# Exploring replacements in a minibinder for a DUF4911 protein

The target is a bacterial DUF4911 domain-containing protein.

Target sequence: MDWRKIRMPEAIAEAGRIVTEAELVLDFGDEARGWMRFTVFEDLLSGGFFARAQDLEDPRVKATVTADTPEEAFEACLREAGVSLRRERGR

Starting binder: LDLYDYQDLLNRIERFFARLFRRNGRSDQQRKSMRAFARRQQRRLRAAADDDDEMRELFRLFLRDVSALFDRVFPNASDDARDLFRRLLRRFD

All structures and binding effects described here are computed predictions, not measurements.

## A to G at position 18

Binder A18, in helix 1, only grazes target S46. What happens without its methyl group?

Result: The replacement is predicted to be neutral. G18 also grazes S46, suggesting that the methyl contributes little. The starting design remains the baseline.

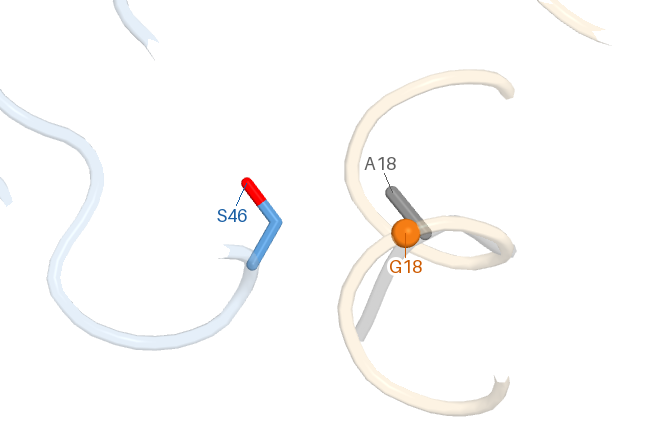
A to G at position 18 near target S46, with the old side chain gray, the new one orange and target residues blue. The close-ups each come from a single predicted structure, whose polar contacts are dashed; some don't hold up in repeat predictions, and the text doesn't count them.

## E to I at position 14

Binder E14, also in helix 1, brushes target T66. How does a hydrophobic residue fare here?

Result: The mutant outperforms the baseline in silico and takes its place. I14 still only brushes T66, but binder K32 and R39 gain contacts with target D68. The benefit may be indirect, or reflect removing negative charge near an acidic target.

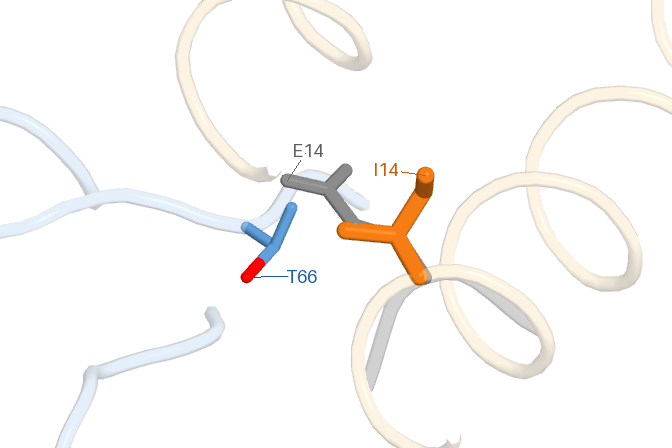
E to I at position 14 near target T66.

## R to D at position 15

Binder R15, in helix 1, forms a salt bridge with target E14 and rests against target F50. What does reversing its charge do?

Result: The mutant comes out far behind in the prediction, with no reliable binding arrangement, and is dropped. Aspartate probably repels E14 and is too short to cover F50.

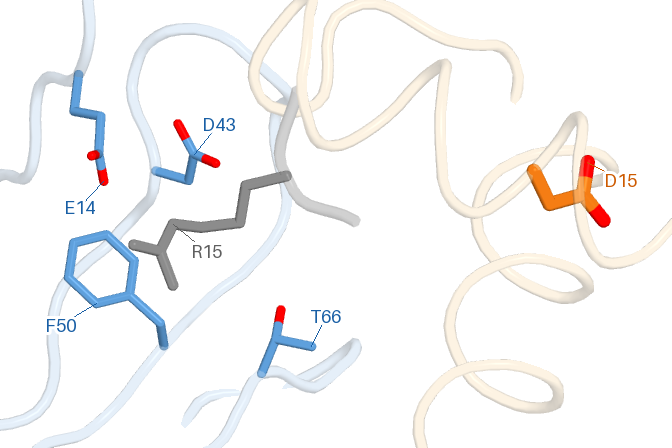
R to D at position 15, overlaid on the baseline's pose, with target E14, D43, F50 and T66.

## R to K at position 22, L to H at position 84

Binder R22, in helix 1, lies against target S46 and hydrogen-bonds to the target's L44 backbone. Binder L84, in helix 4, has no lasting target contact. How does this pair fare?

Result: It is predicted to be beneficial and joins the baseline. K22 keeps only the S46 contact and H84 stays off the interface, while binder N11 and R15 gain hydrogen bonds to target T66. These may help, but neither replacement can be credited alone.

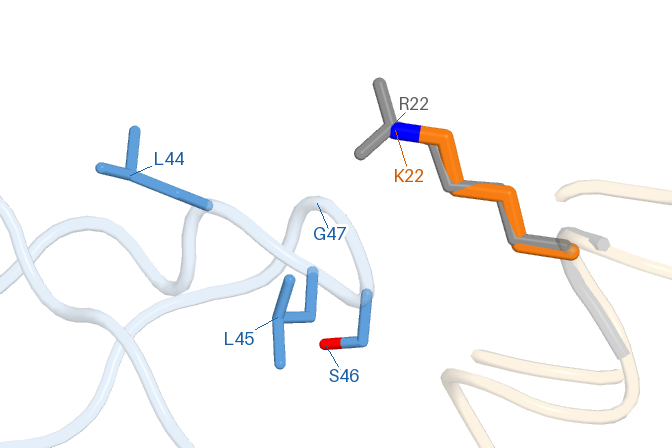
R to K at position 22 beside target L44 through G47.

## D to A at position 53, L to G at position 63

Binder D53 and L63 sit in helix 3, neither consistently touching the target. Does replacing them matter?

Result: The mutant underperforms badly in silico and is discarded. Neither new residue engages the target, yet the recently gained hydrogen bonds to target T66 disappear. Glycine may destabilize the helix or its packing.

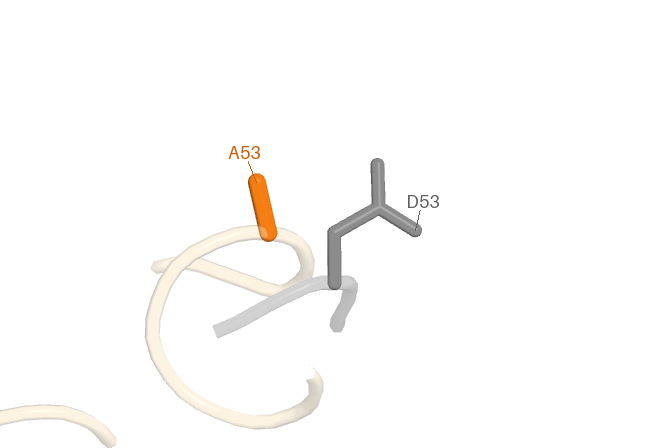
D to A at position 53, with no target residue close enough to draw.

## Y to F at position 4, K to H at position 22, R to A at position 35

Binder Y4, in helix 1, covers target K62 through T64, and binder K22 meets target S46. From helix 2, R35 contacts target S46, T66 and A67 and pairs with target D68. What do these replacements do together?

Result: They are predicted to be strongly deleterious and are not kept. F4 and H22 preserve their contacts, whereas A35 retains only A67. Losing the arginine's salt bridge and reach is the likeliest cause, though it is not isolated.

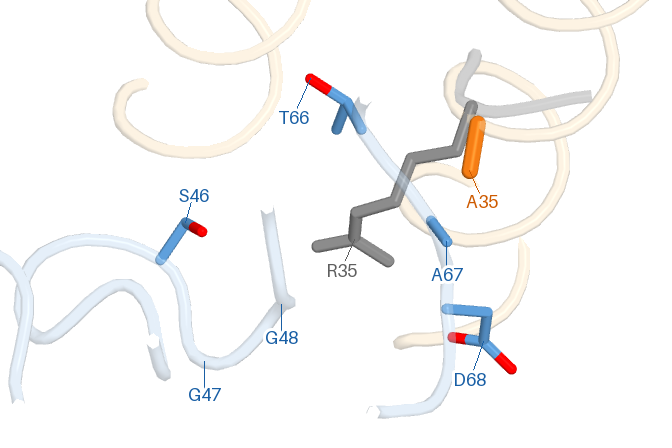
R to A at position 35 with target S46 through G48 and T66 through D68.

## Q to T at position 7, A to Y at position 18, R to Y at position 39

Binder Q7, in helix 1, hydrogen-bonds to the target's E80 and T64 backbone, and binder A18 skims target S46. In helix 2, R39 forms salt bridges with target D68 and E72. How does the combination compare?

Result: It falls far behind in the prediction, so the baseline stands. Y18 settles against target T66, but T7 and Y39 make only glancing contacts. The lost polar interactions probably outweigh the added packing.

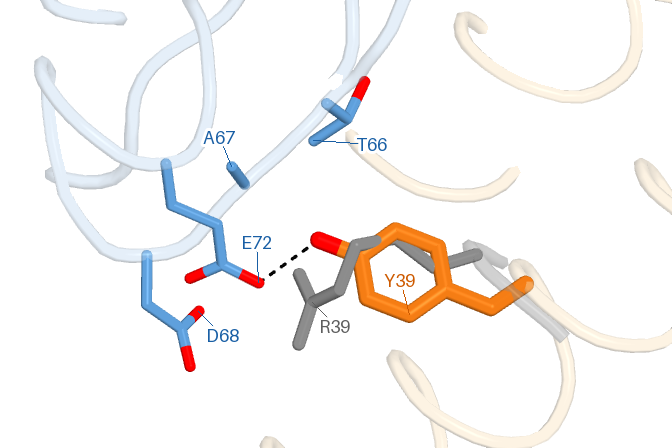
R to Y at position 39 with target T66, A67, D68 and E72.

## R to F at position 19, Q to K at position 42, A to R at position 49

Binder R19, in helix 1, touches target L45 and hydrogen-bonds to the target's A13 backbone. Q42, in helix 2, bonds to the target's T64 backbone, while binder loop residue A49 brushes target R87. What follows from replacing all three?

Result: In silico, the mutant greatly underperforms and is set aside. F19 lies against target L45 and S46, K42 loses the backbone bond, and R49 brings positive charge against R87. Either of the latter changes could hurt.

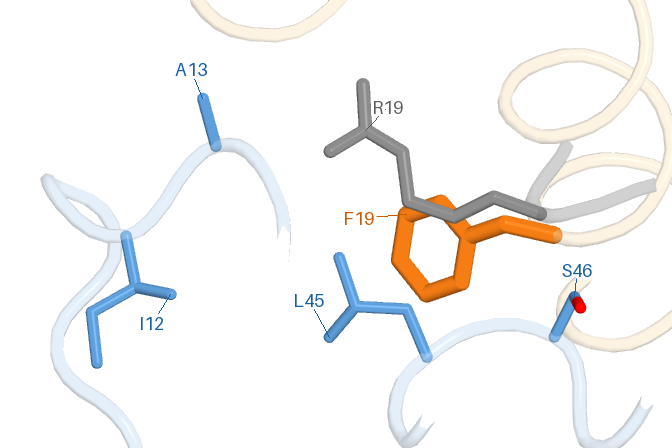
R to F at position 19 with target I12, A13, L45 and S46.

## R to A at position 15, R to Q at position 19, R to H at position 39

Binder R15 engages target E14, F50 and T66; R19 meets target A13 and L45; R39 pairs with target D68 and E72. Can shorter side chains stand in?

Result: The combination is predicted to be severely deleterious and is dropped. No dependable binding geometry emerges, plausibly because salt bridges vanish from both helices 1 and 2.

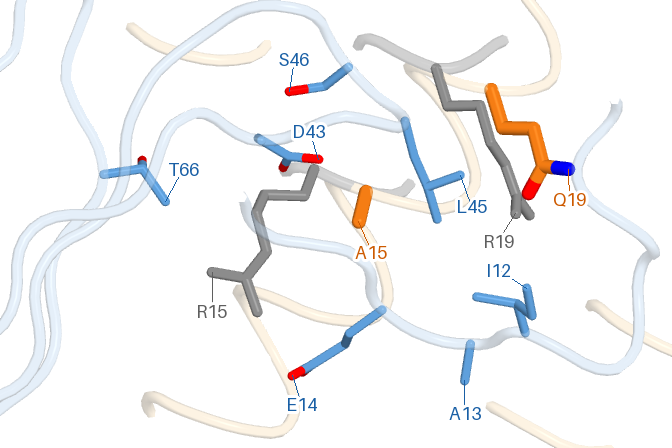
R to A at position 15 and R to Q at position 19, with target residues including A13, E14, L45 and T66.

## D to A at position 53, D to L at position 80

Neither binder D53 nor D80, in helix 4, keeps steady contact with the target. What does removing their charges do?

Result: The mutant comes out about level in the prediction, leaving the baseline unchanged. Binder L80 and S78 gain contacts with target E10, without evident benefit. Tolerance of A53 here points toward G63 as the earlier problem.

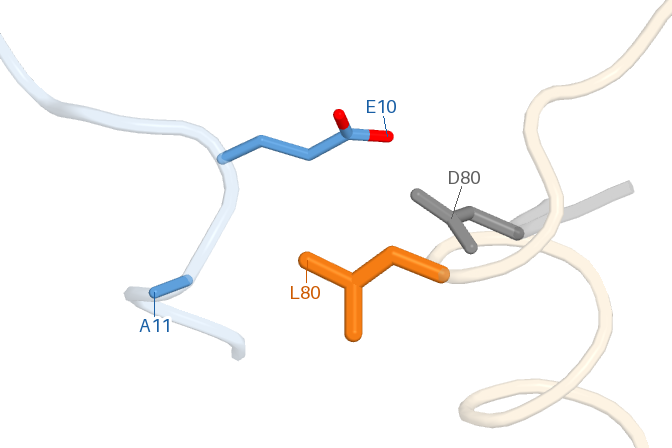
D to L at position 80 near target E10 and A11.

## R to H at position 19, Q to K at position 42

Binder R19 and Q42 hydrogen-bond to the target backbone at A13 and T64, respectively. How do histidine and lysine compare?

Result: This pair underperforms by a wide margin in silico and is not retained. H19 bonds to the target's L45 backbone instead, while K42 merely skims target V65 and T66. Either replacement could be responsible.

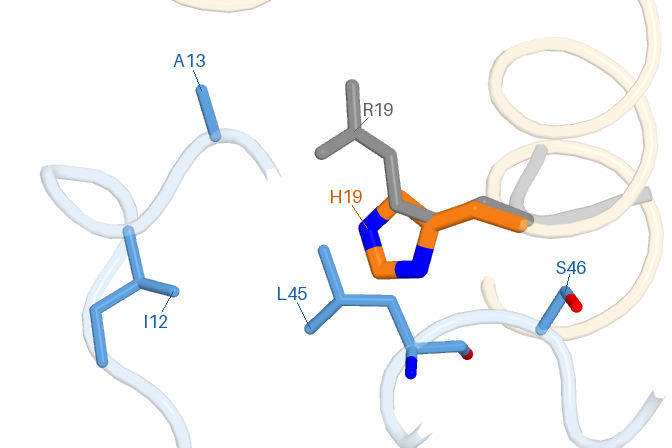
R to H at position 19 with target I12, A13, L45 and S46.

## Q to K at position 42

What happens when only binder Q42, with its bond to the target's T64 backbone, is replaced?

Result: Lysine alone is predicted to be strongly deleterious and is rejected. That bond disappears, as do hydrogen bonds from binder Q7 and N11. Lysine appears to disrupt a polar network, which could explain both earlier mutants containing it.

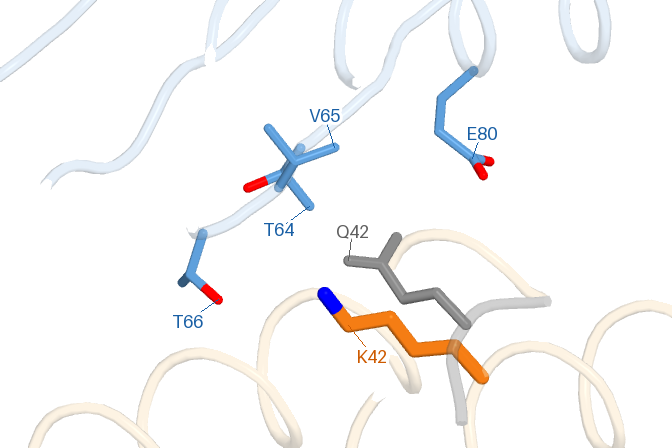
Q to K at position 42 with target T64, V65, T66 and E80.

## R to H at position 19, D to Y at position 50, D to L at position 80

Binder R19 contacts target A13 and L45, binder loop residue D50 grazes target R87, and binder D80 lacks a steady partner. How does this combination fare?

Result: It comes out ahead in the prediction and becomes the baseline. H19 keeps the L45 contact, Y50 leans against R87, and L80 meets target E10. Since L80 appeared in a neutral mutant, tyrosine's broad contact with arginine is a plausible contributor, though untested alone.

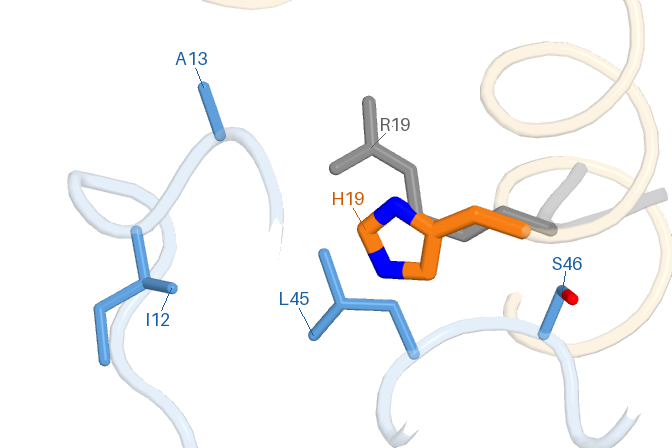
R to H at position 19 beside target I12, A13, L45 and S46.

## N to V at position 11

Binder N11, in helix 1, hydrogen-bonds to the target backbone at T64 and T66. Can similarly sized valine fill its place?

Result: The mutant lands far behind in the prediction and is discarded. V11 touches target T64 and V65, but the binder shifts, probably because valine's side chain cannot hydrogen-bond to the strand.

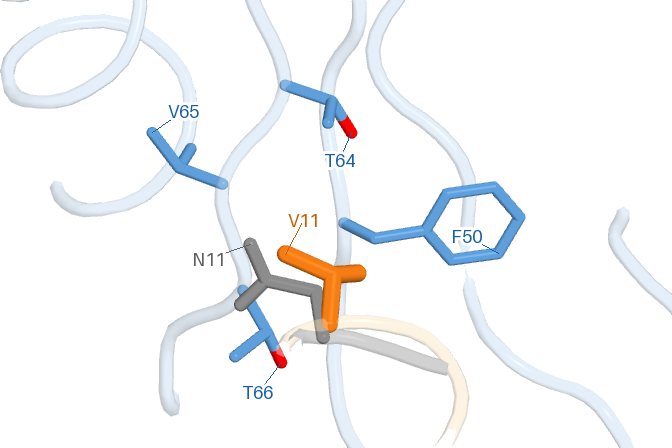
N to V at position 11 with target F50, T64, V65 and T66.

## D to E at position 8, N to V at position 11, Q to K at position 42

Binder D8, in helix 1, lightly touches target T64, whose backbone bonds to binder N11 and Q42. What does a longer acid do alongside these two familiar replacements?

Result: The mutant underperforms heavily in silico, and the baseline stays. E8 forms a salt bridge with target R52, apparently too little to offset the backbone bonds missing at V11 and K42.

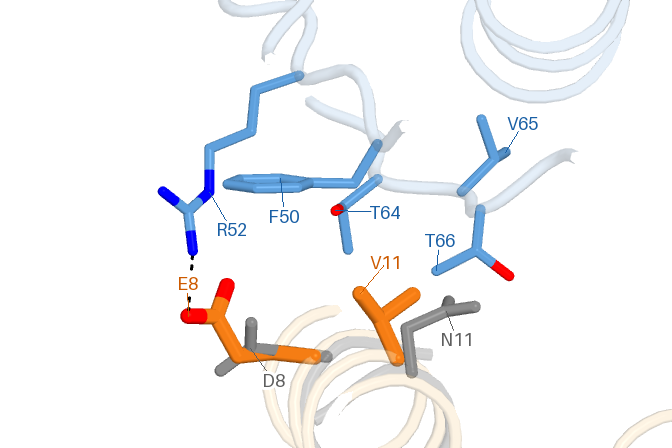
N to V at position 11 and D to E at position 8, with target F50, R52 and T64 through T66.

## L to V at position 3

Binder L3, early in helix 1, rests against target R87. Does a smaller hydrophobic residue serve as well?

Result: Valine is predicted to be highly deleterious and is not adopted. V3 scarcely reaches R87, and binder N11 loses its bond to the target's T66 backbone. Shorter reach and valine's weaker helix preference may both contribute.

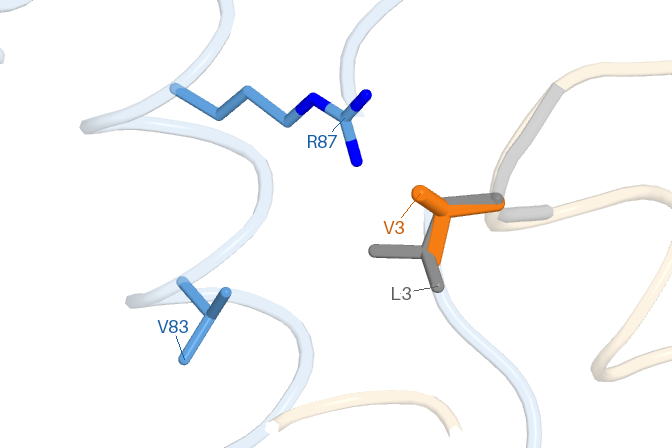
L to V at position 3 near target V83 and R87.

## What the predictions favor

The best design carries E to I at position 14, R to H at 19, R to K at 22, D to Y at 50, D to L at 80 and L to H at 84. It comes out far ahead of the start in the prediction.

Final sequence: LDLYDYQDLLNRIIRFFAHLFKRNGRSDQQRKSMRAFARRQQRRLRAAAYDDDEMRELFRLFLRDVSALFDRVFPNASDLARDHFRRLLRRFD

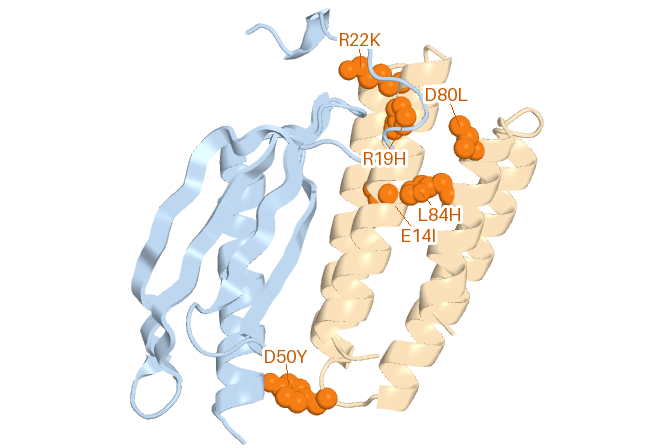
The final complex, with the target pale blue, the binder pale orange and side chains that differ from the start as orange spheres.

Binder helices 1 and 2 carry most of the modelled interface. The predictions favor amide side chains at positions 11 and 42, and probably 7, hydrogen-bonding to the target strand around T64 through T66. They also favor arginines facing target acids: binder R15 against E14 and, judging from combined replacements, binder R35 and R39 against the D68 and E72 patch.

Near target R87, leucine is preferred over valine at binder position 3, and tyrosine at 50 may help. Binder positions 18, 19, 22 and 80 appear more accommodating, while 14 favors isoleucine over glutamate. The predictions argue against aspartate at 15, valine at 11, lysine at 42 and, less certainly, glycine at 63, where the binder's own fold may be at stake.